The target is a YHS domain-containing protein from the PVC group, possibly a single domain of it: MKKRLLIGMMMIAATAVFAEPQTTCPVMKGNKVNPKLYVDADGYRIYVCCGGCKKTIKADPKKYIEQMKAEGVELEKAPETKGDNTSAEKE

The starting binder is an antibody Fv with these heavy and light variable domains: VH: EVQLVESGGGLIQPGGSLRLSCAASGFTFSDHAMSWVRQAPGKGLEWVSVIFADGTADYADSVKGRFTISRDNSKNTLYLQMSSLRAEDTAVYYCARESFDENHYWGQGTMVTVSS VL: DIQMTQSPFTLSASVGDRVTITCRASQSILNYLNWYQQKPGKAPKLLIYAANKLVSGVPSRFSGSESGTDFTLTISSLQPEDFATYYCQQMWDFPWTFGQGTKVEIK

Modelled complex:
Amino acid sequence: MKKRLLIGMMMIAATAVFAEPQTTCPVMKGNKVNPKLYVDADGYRIYVCCGGCKKTIKADPKKYIEQMKAEGVELEKAPETKGDNTSAEKE
Amino acid sequence: EVQLVESGGGLIQPGGSLRLSCAASGFTFSDHAMSWVRQAPGKGLEWVSVIFADGTADYADSVKGRFTISRDNSKNTLYLQMSSLRAEDTAVYYCARESFDENHYWGQGTMVTVSS
Amino acid sequence: DIQMTQSPFTLSASVGDRVTITCRASQSILNYLNWYQQKPGKAPKLLIYAANKLVSGVPSRFSGSESGTDFTLTISSLQPEDFATYYCQQMWDFPWTFGQGTKVEIK
């Protein structure tokens, strides 16, 4: 939704109206994400700042997804992998 | 001004336990990952453990099962609970605020001596 | 674990010399490499982060470079206050391992 002008910012879906794109690492808070480092989990792409952070996310992805949503982060959807037999175009 | 002050070091016998503290000030403690790094006398630096803002932790193999890192965000304090201490745990223990930029700060260290 | 092989262990030099210290990582760590200076009885001090970025206030005679898994710290003209021990640390993956250190001594 979808309220146009009434809301200076907007996104679709019944989430917090002012969700923001991911800019920092959920593991190492205060550190900017490296756009080439991510984990795809539970339908989302979660950006991180180091290789160790990738391992940390993979151990409990739902925790970090819920945490970022609660903080107002608009999570990017993971690419569709159906019909593609490669495991991941990983970094 | 970021300040990290370690305390709780001392002389302990092998097999003993000791808790180190690191008092933090000058920044929002709860937002930052914190580490312990140690240095045996005359030797190099060895990373010991990290704790993230959410309390998730990781450890060097040499201390897994014996050391527990923890934090109390209401007191701006980092802890290292050490148990089953060995002579090779003798070192200066440094508290560090971790970052991937220039804002990576260290305390001055506290000495732990494990000796019969 | 990622091994950081630092060399040399000890380096003798005179004031004014160009000094080069190297670290090799056992696998790719991208640019996730810090350099530290440590003087006796003191905590380490960060000089360079992200392999080649100089910390504010560190003299410009210090520089870092990378080529693949090889990293170098260079002091272009050694000063009396630069006699110290230098460490590299990889920040890519846990454990965040250090090199063994390089002691720079007066010749």

Binder residues carry the prefix H: or L:, and residues without a prefix belong to the target. Numbering runs sequentially along each chain, not by an antibody scheme. Nothing here was tested in an assay, so every structure and every effect on binding is a model's prediction.

The site combines loop residues (Val27 to Asn31, Asn34, Leu37, Cys49 and Cys50) with helical ones (Gly51, Gly52, Lys55, Lys63, Tyr64 and Gln67). At the start, the heavy chain lies mainly against Val27, Met28, Asn31 and Lys63, while the light chain covers Asn34, Leu37 and the stretch from Cys49 to Lys55. Each variant is compared with the baseline, the best design so far.

Q: Judge the H:D54T variant in CDR-H2: does predicted binding to the target drop?

A: No, it holds steady. H:Asp54 forms a salt bridge with Lys63 and a hydrogen bond with Tyr64. Threonine gives up the charge but keeps a hydrogen bond to Tyr64 and packs against both residues. The salt bridge therefore seems replaceable, perhaps because the added packing offsets its loss. The baseline is unchanged.

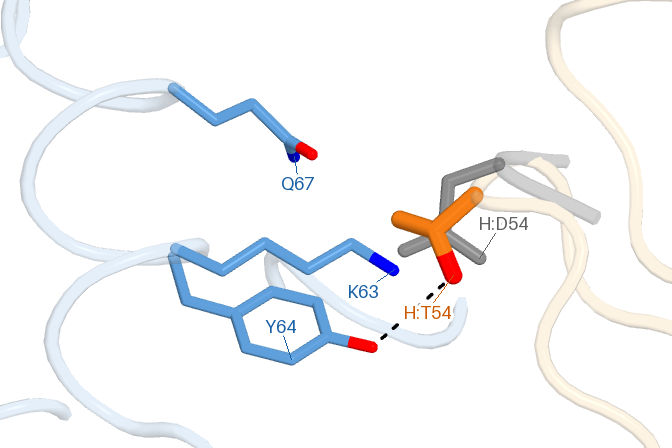
H:D54T beside Lys63, Tyr64 and Gln67, with the old side chain in gray, the new one in orange and target residues in blue. These views use one predicted model apiece and draw its polar contacts as dashes; the discussion ignores those that don't recur across predictions.

Q: Does H:T56H, in the same loop, weaken binding in the model?

A: No, binding looks unaffected. H:Thr56 hydrogen-bonds to Lys63, whereas the larger histidine rests against the target's own Thr56. One modest contact appears to substitute for another, and the baseline keeps its threonine.

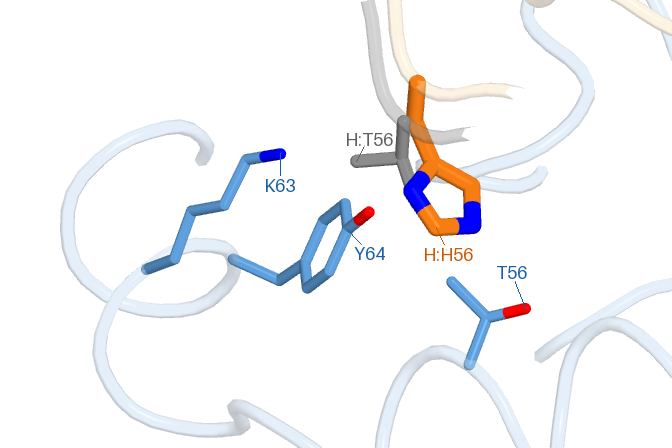
H:T56H with the target's Thr56, Lys63 and Tyr64.

Q: Is the L:W92S variant in CDR-L3 predicted to outperform the baseline at binding?

A: No, it underperforms. L:Trp92 lies against Leu37, Cys50 and Gly51, and its backbone hydrogen-bonds to the backbones of Gly51 and Gly52. With serine, the model cannot place the binder reliably, so there are no new contacts to interpret. Serine could in principle make the same backbone bonds, which suggests that the broad indole ring helps seat this loop. The tryptophan stays.

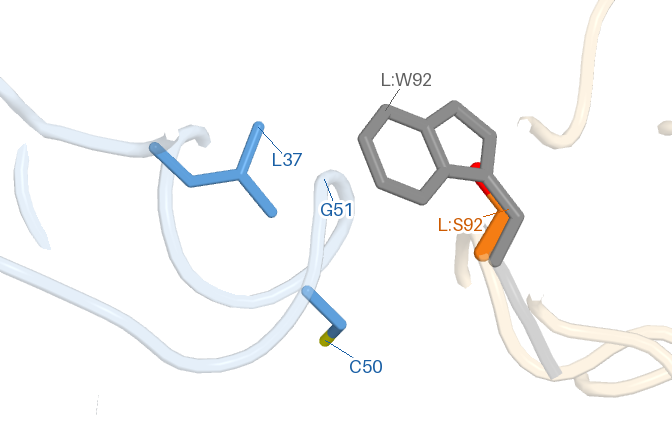
L:W92S near Leu37, Cys50 and Gly51.

Q: Any predicted binding penalty from H:A33Q in CDR-H1?

A: None; it's a bonus. Both alanine and glutamine pack against Met28, so the contacts alone do not explain the gain. The longer side chain may fill the space beside the methionine more fully, and it brings an amide close to a loop with polar groups to pair with. H:A33Q enters the baseline.

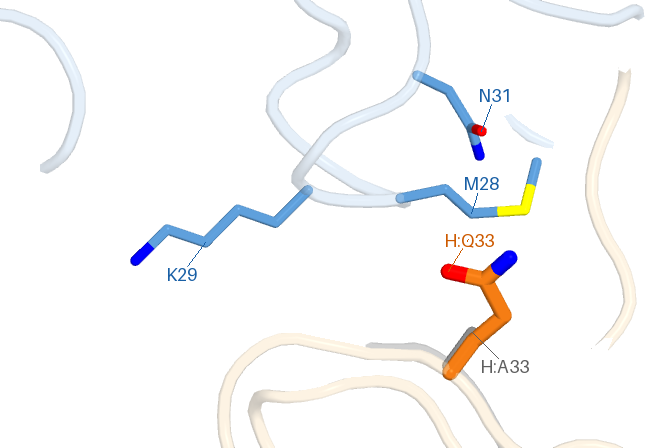
H:A33Q alongside Met28, Lys29 and Asn31.

Q: Judge the L:Y32I variant in CDR-L1: is binding expected to drop?

A: Yes, it drops. L:Tyr32 packs against Cys49 and Cys50 while hydrogen-bonding to Asn34 and the Cys49 backbone. The isoleucine variant yields no trustworthy binding arrangement. Isoleucine lacks both the flat ring and the hydroxyl, so this variant alone cannot say which matters more. The baseline retains tyrosine.

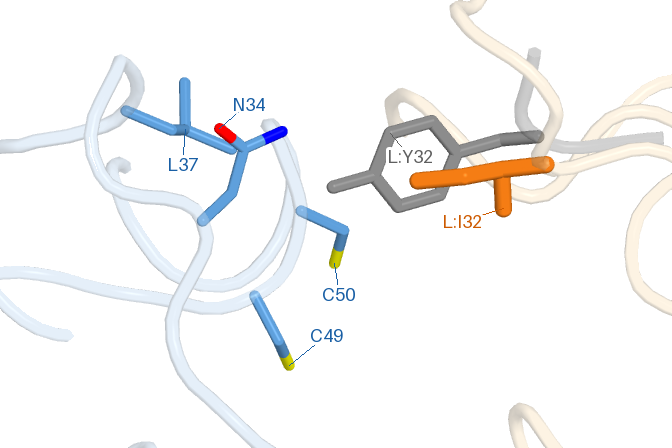
L:Y32I with Asn34, Leu37, Cys49 and Cys50.

Q: Does L:W96F in CDR-L3 weaken computed binding?

A: No, it strengthens it. Phenylalanine packs against Met28 just as tryptophan does, but the surroundings adjust. H:Asp31 gains a backbone-to-backbone hydrogen bond with Gly30, L:Asp93 now touches Gly52, and L:Phe94 moves its contact from Gly52 to Met28. The smaller ring plausibly lets the loops settle more closely around the methionine. L:W96F joins H:A33Q in the baseline.

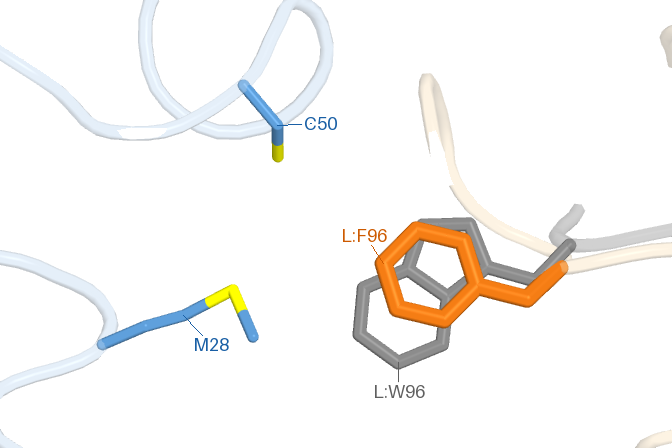
L:W96F next to Met28 and Cys50.

Q: Does the H:A53E variant in CDR-H2 outperform the baseline in predicted binding?

A: No, it underperforms by a wide margin. H:Ala53 only grazes Lys29, while glutamate makes a hydrogen bond to that residue's backbone. The new bond looks helpful and does not account for the loss. One possibility is that a long, charged side chain is costly to crowd against the loop and strip of water, especially as it forms no salt bridge with the lysine. Alanine stays.

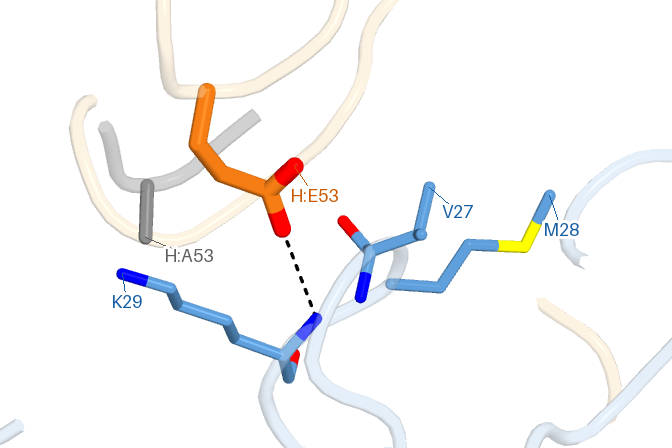
H:A53E beside Val27, Met28 and Lys29.

Q: Any binding penalty in the model from L:D93Y in CDR-L3?

A: Yes, a penalty. L:Asp93 touches Gly52 and Lys55 and forms a salt bridge with the lysine. Tyrosine lies against Gly51 and Gly52 but loses Lys55 altogether. Ring packing apparently cannot repay the loss of this charge pair, in contrast to the tolerated exchange near Lys63. The aspartate is kept.

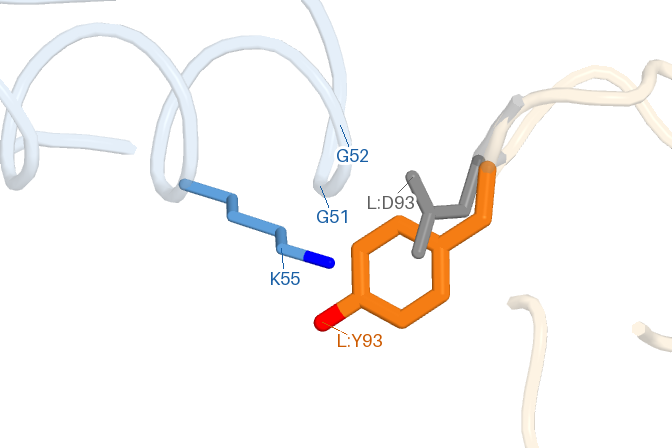
L:D93Y with Gly51, Gly52 and Lys55.

Q: Judge the L:Y32F variant: does modelled binding drop?

A: Yes, it drops. Phenylalanine preserves the packing on Cys49 and Cys50 and adds Leu37, but the hydrogen bonds to Asn34 and the Cys49 backbone disappear. Since the mutation removes only the hydroxyl, those bonds are the likely reason tyrosine does better. That also fits the loss with isoleucine, which has no hydroxyl either. L:Tyr32 remains.

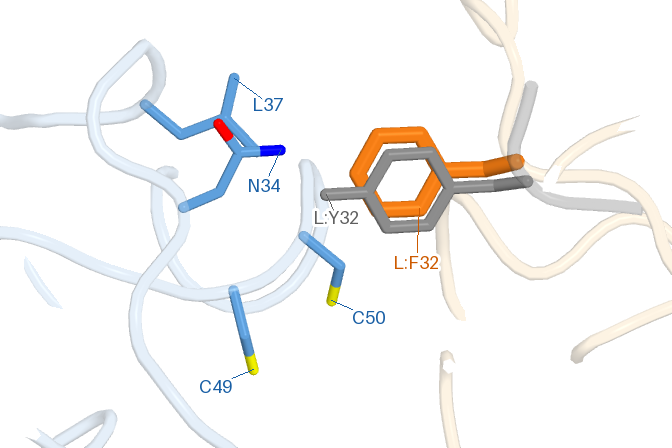
L:Y32F among Asn34, Leu37, Cys49 and Cys50.

Q: Is H:E98R in CDR-H3 predicted to weaken binding?

A: Yes, it is. Glutamate and arginine each make only glancing contact with Asn31, and the one addition is H:Ala53 packing against Lys29. These contacts leave the loss unexplained. Reversing the charge might disturb the antibody's own loop, or be unwelcome near a lysine-rich site. The baseline keeps glutamate.

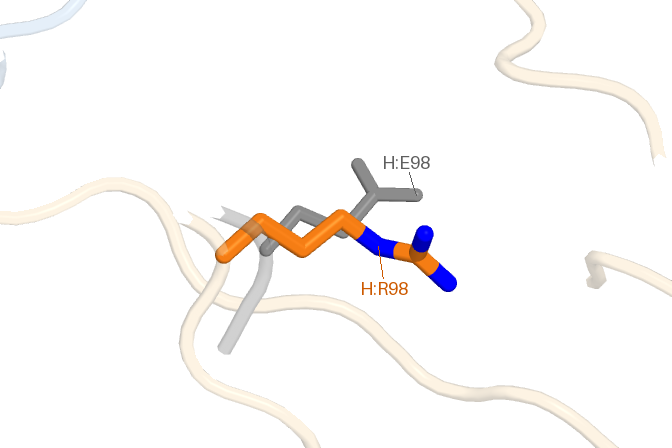
H:E98R, with no target residue close enough to be drawn.

Q: Is the H:S99Y variant in CDR-H3 expected to outperform the baseline at binding?

A: No, they perform alike. H:Ser99, which hydrogen-bonds to Asn31 in the starting design, only brushes it in the current baseline. Tyrosine packs against Gly30 instead. H:Gln33 gains hydrogen bonds to the Lys29 and Gly30 backbones, and the H:Phe100 backbone gains one to Asn31, but the bond between H:Asp31 and Gly30 is lost. The gains and the loss seem to cancel, and the mutation is not adopted.

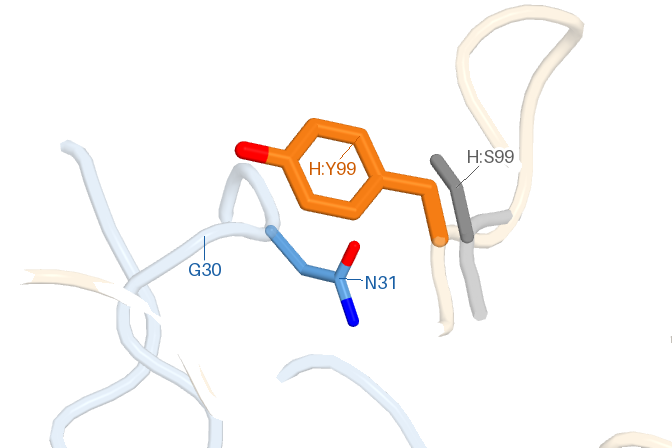
H:S99Y near Gly30 and Asn31.

Q: Any predicted binding penalty from H:S99K?

A: None; it's a bonus. Lysine packs against Gly30 and also hydrogen-bonds to its backbone. H:Gln33 again reaches the Lys29 and Gly30 backbones, and H:Ala53 packs against Lys29.

Tyrosine also brings the Gly30 packing and the glutamine bonds, so these alone are unlikely to explain the gain. Lysine's advantage may be that it adds a backbone hydrogen bond of its own while preserving the one from H:Asp31. A flexible chain tipped with a donor suits a glycine, whose backbone has no side chain shielding it. H:S99K is carried forward with H:A33Q and L:W96F.

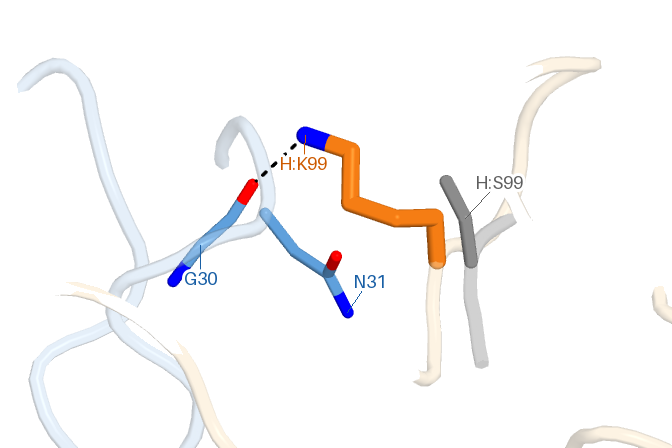
H:S99K near Gly30 and Asn31.

Q: Judge the L:F94I variant in CDR-L3: does computed binding drop?

A: Yes, it drops. In this baseline, L:Phe94 spans Met28 and Gly52, whereas isoleucine reaches only Met28, and the binder shifts on the target. H:Asp31 and H:His32 lose their contacts with Gly30, and H:Gln33 no longer packs against Met28. New contacts arise between H:Asp54 and Lys29, L:Leu30 and Glu89, and L:Tyr32 and Leu37, but evidently do not compensate. The ring probably helps hold the whole Fv in position, and it stays.

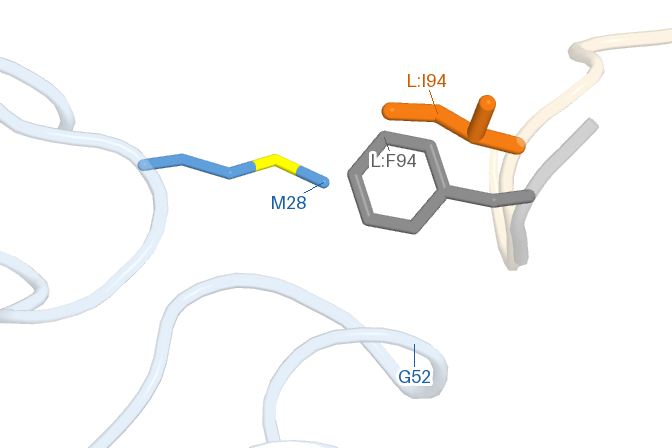
L:F94I with Met28 and Gly52.

Q: Does H:F52Y in CDR-H2 weaken binding in the model?

A: Yes, it does. Both rings pack against Val27 and Met28. With tyrosine, the H:Phe100 backbone gains a hydrogen bond to Asn31, but H:Gln33 loses its bonds to Asn31 and the Lys29 backbone. The added hydroxyl finds no hydrogen-bond partner on the target, and may sit poorly on this nonpolar patch while unsettling the nearby glutamine. Phenylalanine is retained.

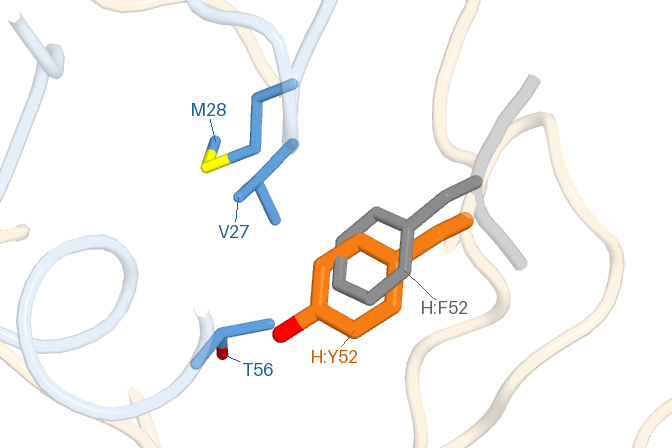
H:F52Y beside Val27, Met28 and the target's Thr56.

Q: Is the H:F100L variant in CDR-H3 predicted to outperform the baseline at binding?

A: Yes, it outperforms. H:Phe100 touches Met28, Asn31, Cys49 and Cys50. Leucine keeps only Asn31 and Cys49 and makes a backbone hydrogen bond to Asn31, while H:Gln33 gives up its bond to that residue. The smaller side chain may let the loop's backbone approach Asn31 more comfortably, although the contacts do not settle the cause. H:F100L is adopted.

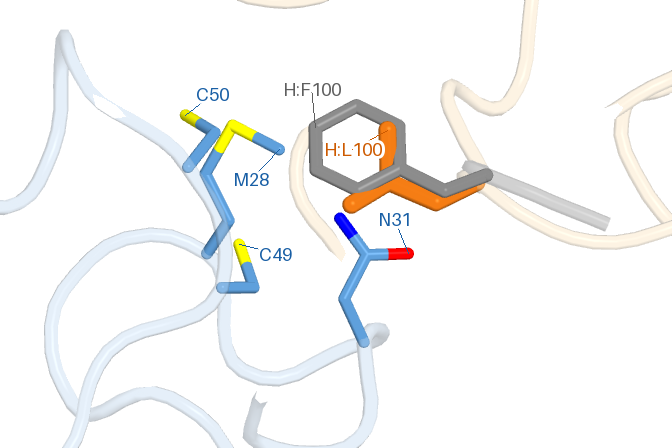
H:F100L with Met28, Asn31, Cys49 and Cys50.

The best design overall carries H:A33Q/H:S99K/H:F100L/L:W96F. It is predicted to bind far better than the starting design, and its interface is modelled with confidence.

Its sequences are: VH: EVQLVESGGGLIQPGGSLRLSCAASGFTFSDHQMSWVRQAPGKGLEWVSVIFADGTADYADSVKGRFTISRDNSKNTLYLQMSSLRAEDTAVYYCAREKLDENHYWGQGTMVTVSS VL: DIQMTQSPFTLSASVGDRVTITCRASQSILNYLNWYQQKPGKAPKLLIYAANKLVSGVPSRFSGSESGTDFTLTISSLQPEDFATYYCQQMWDFPFTFGQGTKVEIK

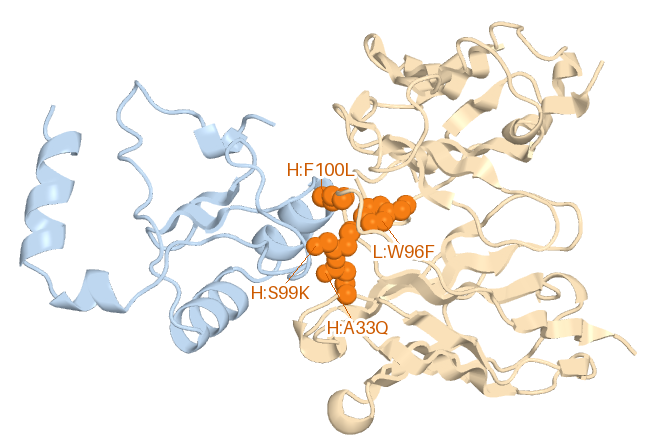
The final complex, with the target in pale blue, the binder in pale orange and the side chains that differ from the start as orange spheres.

For this target, the predictions favor a nonpolar surround for Met28, built from H:Phe52, L:Phe94 and L:Phe96, with H:Gln33 alongside. They also favor hydrogen bonds to the exposed backbone of Lys29 and Gly30, supplied by the long polar residues H:Gln33 and H:Lys99 and by the backbone of H:Asp31. Beside Asn31 and Cys49, leucine at H:100 is preferred to phenylalanine.

On the light-chain side, the model favors tyrosine at L:32, with its hydroxyl reaching Asn34 and the Cys49 backbone. It also favors a broad tryptophan at L:92 over Leu37, Cys50 and Gly51, and an acid at L:93 facing Lys55. The edge near Lys63 looks more forgiving, accepting threonine at H:54 or histidine at H:56 without gain or loss.

The predictions argue against removing the rings at L:92 and L:94, the hydroxyl at L:32 or the charge at L:93. They also disfavor a hydroxyl on the H:52 ring, arginine at H:98 and, most strongly, glutamate in place of the small H:Ala53.